Interviewer: The starting design is a 64-residue minibinder against an RNA polymerase sigma factor 70 region 4 type 2 domain-containing protein from Niabella.

Target: MYKRLEISWTGIAIGDKDAYSNAYRKLYERFYNYGVKLVQDSGLVEDVIQEVLMMLWTNREGLPSIKNPDGYYYVLFRRALSKRAEALAKTRSLDTAGFDPEFPADVFMIRRETDTAVREKLITAINTLSPRQREALFLRFYEGFSYEETAAILGISVKATYKLMARSLLTLRDKVSVPLVYIFFLLKENFC

Binder: SRLEEMVALMNKIDELSEKFAELPDDGTEETEEKFESTWNEYHRVQDEFFSKFSYQDFVDYLNQ

This is the structural model for those sequences.
């Protein structure tokens, strides 16, 4: 699993500029990696990252009241990016079918020991998922967010997130023609 | 046997996943209770499987 950010939220809250500089670099990298998978406009992604990170500094005194700041700022980033993308009128909401940026299948790196035919079927199957389904898989398995955190970032209920995930995994199982637990092993083992 | 236990848990995970995905989204109290009970059992069985069996155990099963 990809590891959680190591950020001194308490340091930022009290105005420690070194804590903020470290958080800026780490969040920028993570938000950029996530954002370019959602929107094929890297300049827009960078503009939203800068906006969110400026809000982090400006509103830093509110940080102690935030229970899960890692997830909170992912929610803010995801919503700000979606709003900007919709405002451009050339892209649909990130929450609707037909949104063009797609998570590349190579984000789900397959272990070398895996059967080549299974690996190719899995990559192909991932490409048949909806953008929403791929985003849920990415947040859950690559970013390592809990179901509750994933639901908050996607802007849907926890229940809807579980159904979305179950449908996605069952689709992969059916397309690859393997037991569901094998799909779990492939996804869990294939993120750095 | 250990193999029989692994296969039983694998089959249960598949069964629960299908049931979970098929539950209607009608907002009734009955559906909410079925969803919650199915979700709880799904995670219990999944946790049991991955606590007892590794990727290598699964590969060994495939090669029998």

How does it sit?

Designer: Every structure and binding outcome here is a computer prediction, not a measurement. The binder's first helix lays Met10 and Ile13 against target Val181, while its Asp14 and Glu18 pair with target Arg173. The second sets Phe35 and Trp39 on target Tyr162, and Phe49 and Phe50 on target Phe185. The third covers target Tyr182 and Phe185.

Interviewer: Does the F53Y variant hold the target more tightly?

Designer: Seemingly not; its predicted grip stays similar. Either ring at this loop position only grazes target Phe185, so the added hydroxyl probably has little to work with. The starting design remains our template.

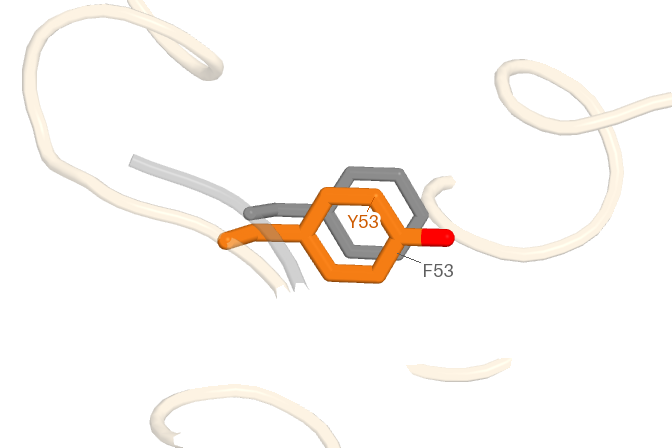
F53Y, with the old side chain gray and the new one orange; target residues, otherwise blue, are too distant to appear. Throughout, dashed lines are the polar contacts of just the one model drawn; the discussion ignores those that don't recur across predictions.

Interviewer: Rank Y55L against the template: which binds more strongly?

Designer: The variant is predicted to, and becomes the template. Leucine in helix 3 rests on target Tyr182 and Phe185, as tyrosine does. Elsewhere, binder His43 gains a hydrogen bond to target Tyr162, while binder Asp14 loses one to the target backbone. These contacts don't clearly explain the gain.

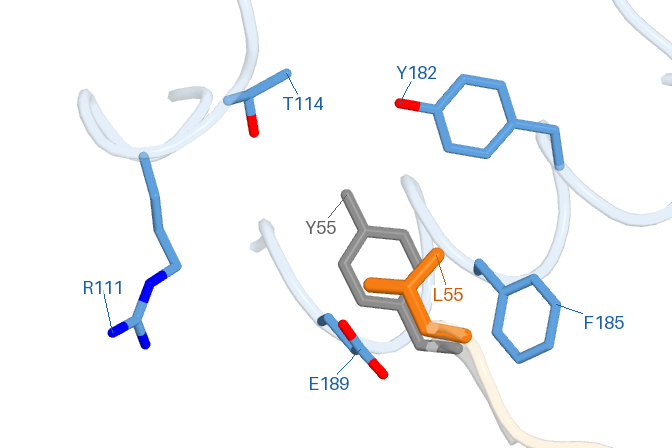
Y55L beside target Tyr182, Phe185 and Glu189.

Interviewer: Is the binder improved by D14G?

Designer: It appears not; predicted binding worsens, so Asp14 stays. Glycine gives up the salt bridge to target Arg173 and scarcely reaches target Leu180. Having no side chain may both leave a gap and loosen helix 1.

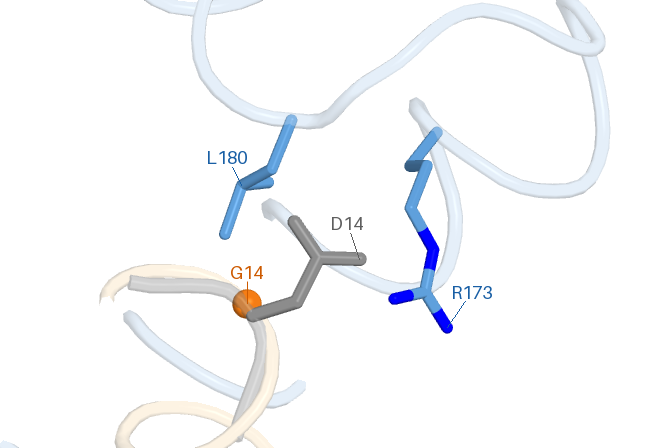
D14G beside target Arg173 and Leu180.

Interviewer: Is binding lost with M10I?

Designer: Yes, computed binding declines, and Met10 stays. Methionine spans target Pro179 and Val181, whereas isoleucine reaches only the valine. The longer, flexible chain probably fits this nonpolar patch better, though binder His43 also loses its hydrogen bond.

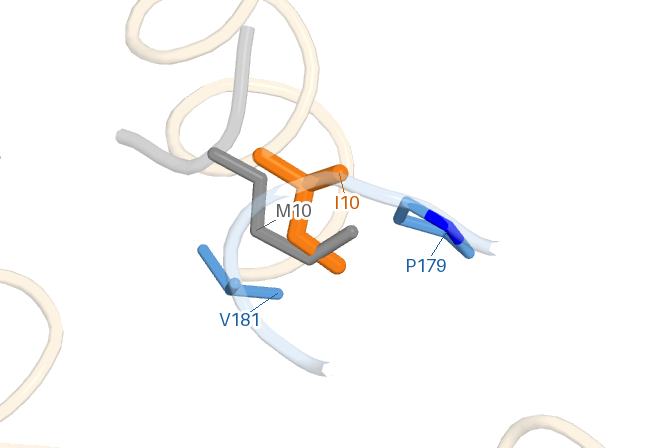
M10I beside target Pro179 and Val181.

Interviewer: Do L55E and F58V together tighten the hold?

Designer: Seemingly yes, by prediction, and both enter the template. Glu55 still lies against target Tyr182 and Phe185 and adds a salt bridge to target Arg111. The smaller Val58 keeps target Val181 and Tyr182 but lets go of Pro179 and Phe185, while binder Val59 now meets that same tyrosine. Helix 3 may settle better, but neither mutation can be credited alone.

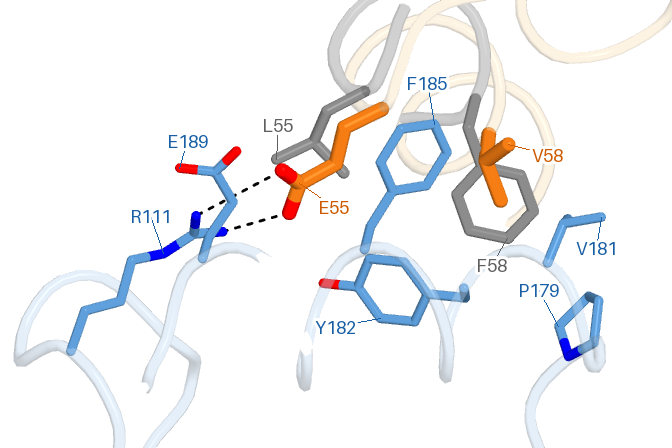
L55E and F58V with target Arg111, Val181, Tyr182 and Phe185.

Interviewer: Which binds more strongly, W39K or the template?

Designer: The variant appears stronger in the model and is carried forward. Lysine in helix 2 leans on target Tyr162 as tryptophan does, and binder Ile13 shifts from target Val181 to Leu180 and Phe184. Lysine's hydrocarbon stem can lie along a ring, and its charge may suit nearby target Glu148, though no salt bridge appears in this round.

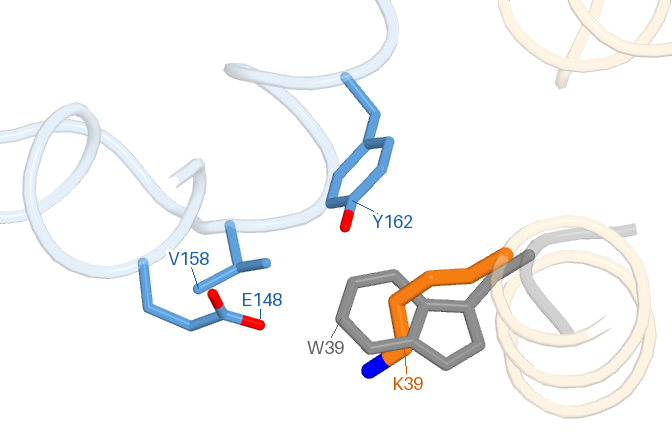
W39K with target Glu148, Val158 and Tyr162.

Interviewer: Does E55W improve the binder?

Designer: It appears not; predicted binding is about level, so Glu55 stays. Tryptophan removes a negative charge near target Glu189 and keeps touching target Phe185, but both it and binder Val59 lose target Tyr182. The effects may cancel.

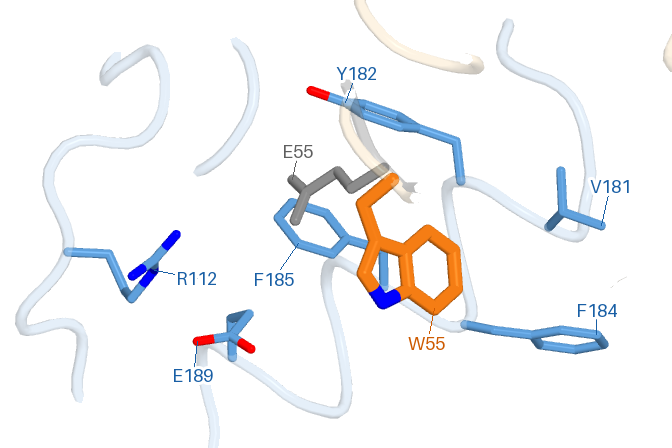
E55W with target Tyr182, Phe185 and Glu189.

Interviewer: Is binding lost with D14E and S17Q?

Designer: No, it's predicted to be preserved, and the template stands. Glu14 retains the bridge to target Arg173 and adds a hydrogen bond to the backbone of target Leu180. Gln17 extends beyond target Leu170 to Ala166 and Leu180. However, binder Ile13, Tyr42 and Gln46 lose packing, perhaps offsetting the longer reach.

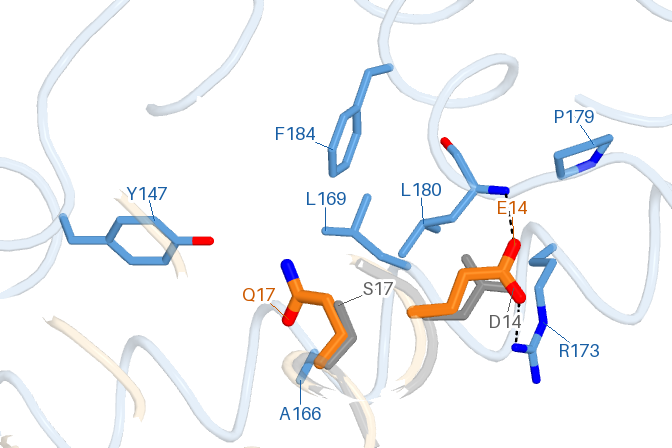
D14E and S17Q with target Ala166, Arg173 and Leu180.

Interviewer: Does a variant with Y42H and F50M grip more tightly?

Designer: Seemingly not; its modelled grip stays similar, and neither is kept. His42 loses the tyrosine's contact with target Tyr147 and finds no lasting partner. Met50 covers target Phe184 and Phe185 as phenylalanine does, suggesting that a flexible nonpolar chain can serve there.

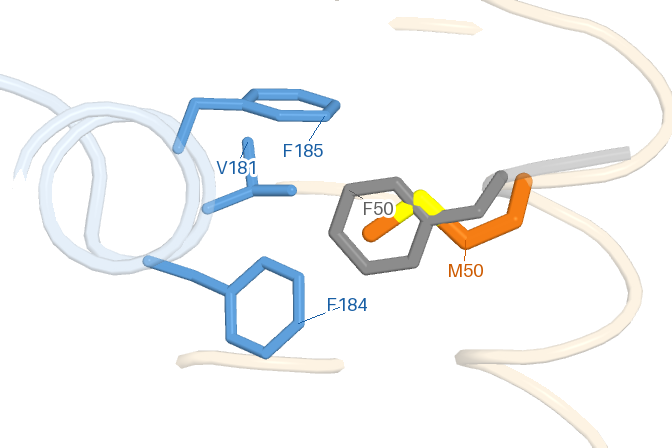
F50M with target Val181, Phe184 and Phe185.

Interviewer: Rank A21L against the template: which is stronger?

Designer: Neither; their predicted binding looks equivalent, so Ala21 stays. Alanine's backbone hydrogen-bonds to target Arg167, whereas leucine lies across target Lys163, Ala166 and Arg167. Binder Leu23 meanwhile loses packing against target Lys159 and Lys163, so one leucine may simply displace the other.

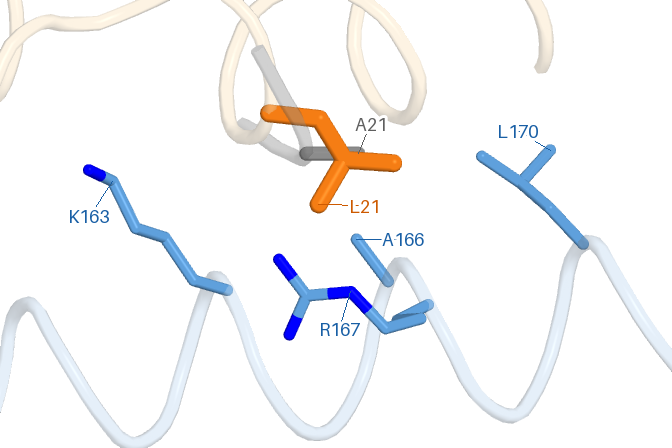
A21L with target Lys163, Ala166 and Arg167.

Interviewer: Is the binder improved by F20W?

Designer: It appears not; computed binding worsens, and Phe20 stays. Tryptophan keeps target Tyr162 and adds Ala166, but binder Leu23 loses packing against target Lys159 and Lys163, and binder Ile13 leaves target Phe184. The same losses are tolerated with A21L, so they are an incomplete explanation. The larger ring may itself fit poorly.

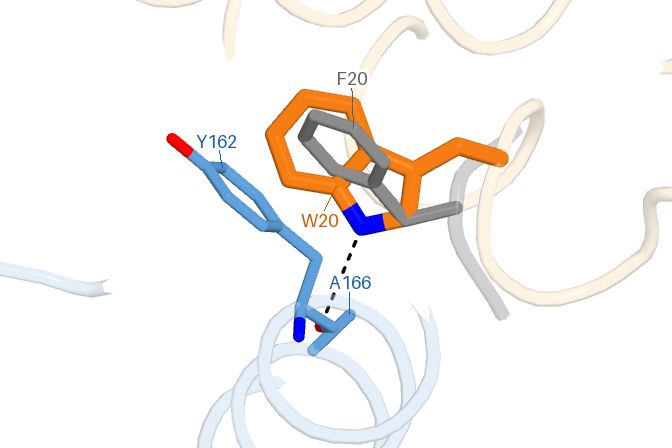
F20W with target Tyr162 and Ala166.

Interviewer: Does F49I cost any binding?

Designer: No, predicted binding is preserved, with no change of template. Isoleucine meets target Val181 just as phenylalanine does, so this contact seems to need nonpolar surface rather than a ring.

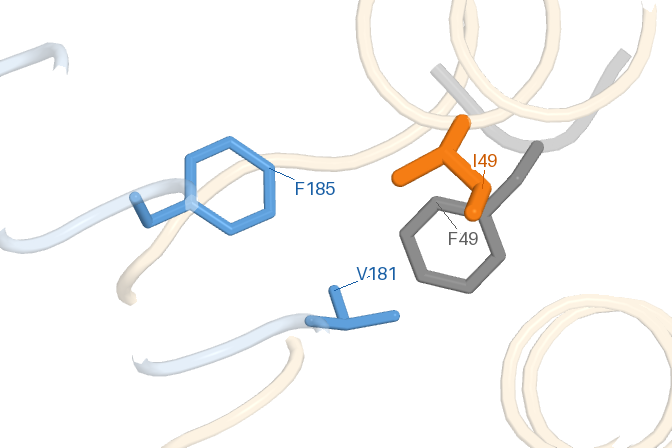
F49I with target Val181 and Phe185.

Interviewer: Do I13V and D14I give a tighter hold?

Designer: Seemingly not; the expected grip is similar, and neither is kept. Val13 keeps target Leu180 and trades Phe184 for Val181. Ile14 still touches target Leu180, but the bridges from binder positions 14 and 18 to target Arg173 disappear. That suggests glycine's trouble is lost packing or helix stability more than lost charge.

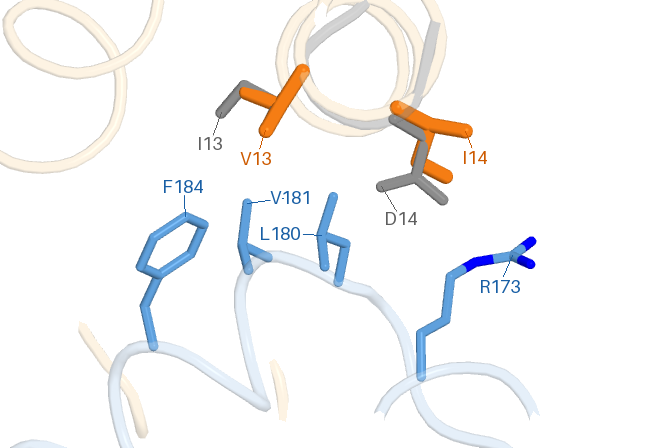
I13V and D14I with target Arg173, Leu180, Val181 and Phe184.

Interviewer: Which binds more strongly, the template or D25Y with E32Q?

Designer: Neither, by prediction, so the template stands. In the loop, Tyr25 replaces a salt bridge to target Lys163 with packing against it. Gln32 gives up the bridge to target Lys159 and only brushes it. Either the new packing compensates or these bridges contribute little, as is common for charges exposed to water.

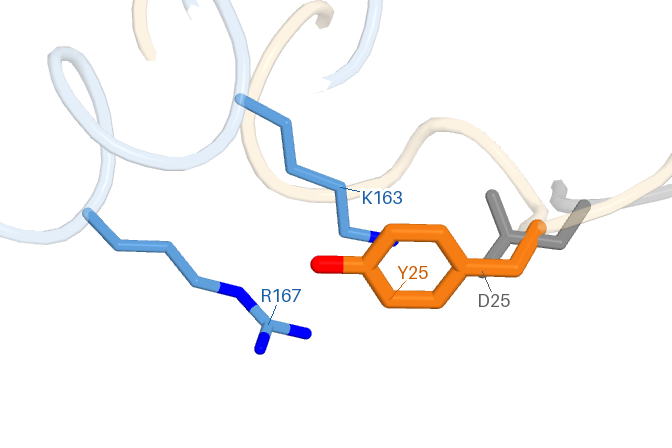
D25Y with target Lys163 and Arg167.

Interviewer: Is the binder improved by D14V with E55W?

Designer: It appears not; modelled binding hardly changes, and neither is kept. Val14 loses the bridge to target Arg173 but stays against Leu180. Trp55 keeps target Tyr182 and Phe185 and adds Leu186. Since E55W alone is also neutral, position 14 again seems able to do without its charge.

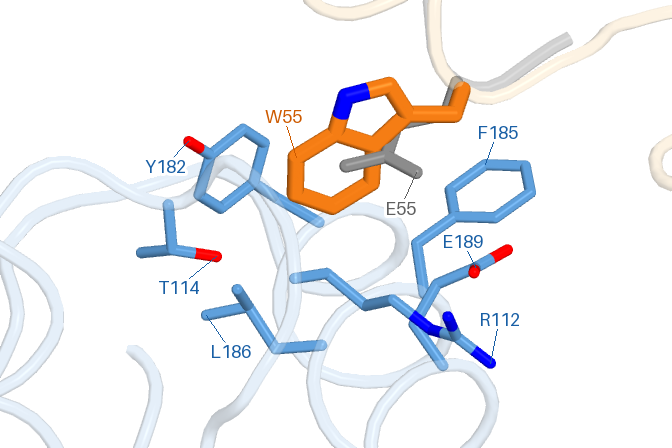
E55W with target Tyr182, Phe185 and Leu186.

Interviewer: Is binding lost with F35L and F49W?

Designer: No, it's preserved in the prediction, leaving the template unchanged. Leu35 keeps target Lys159 and Tyr162 but loses Val158, while Trp49 reaches target Phe185 as well as Val181. Target Lys159 swaps its bridge with binder Glu32 for hydrogen bonds to the binder's loop backbone, and binder Lys39 pairs with target Glu148. Gains and losses may balance.

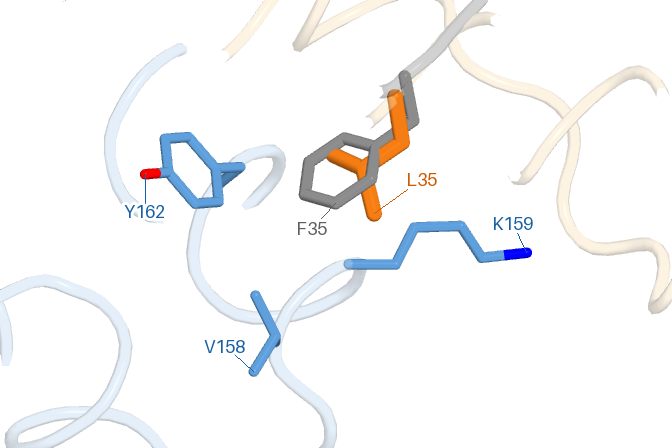
F35L with target Val158, Lys159 and Tyr162.

Interviewer: Which design comes out best overall?

Designer: The template carrying W39K, Y55E and F58V, which is predicted to bind far better than the start, with a confidently modelled interface.

Its sequence: SRLEEMVALMNKIDELSEKFAELPDDGTEETEEKFESTKNEYHRVQDEFFSKFSEQDVVDYLNQ

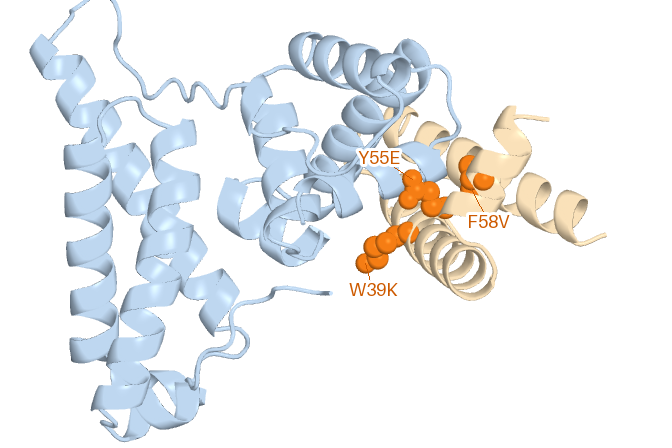
The final complex, with the target pale blue, the binder pale orange and the side chains changed by W39K, Y55E and F58V as orange spheres.

Interviewer: What does this target want from a binder?

Designer: The predictions favor covering two patches. Target Pro179 through Phe185 takes mostly nonpolar side chains, from binder positions 10, 13, 49, 50, 58, 59 and 62. Methionine is preferred to isoleucine at 10, while 49 and 50 accept other hydrophobic residues. Glutamate at 55 with a small valine at 58 is favored as a pair.

Around target Tyr162, they favor phenylalanine at binder position 20, a hydrophobic residue at 35 and lysine at 39. Between the patches, binder position 14 needs a side chain against target Leu180, and either acidic or nonpolar seems to serve.

The choices to avoid are glycine at 14, isoleucine at 10 and tryptophan at 20 or 39. Extra bulk or additional contacts alone do not reliably improve predicted binding.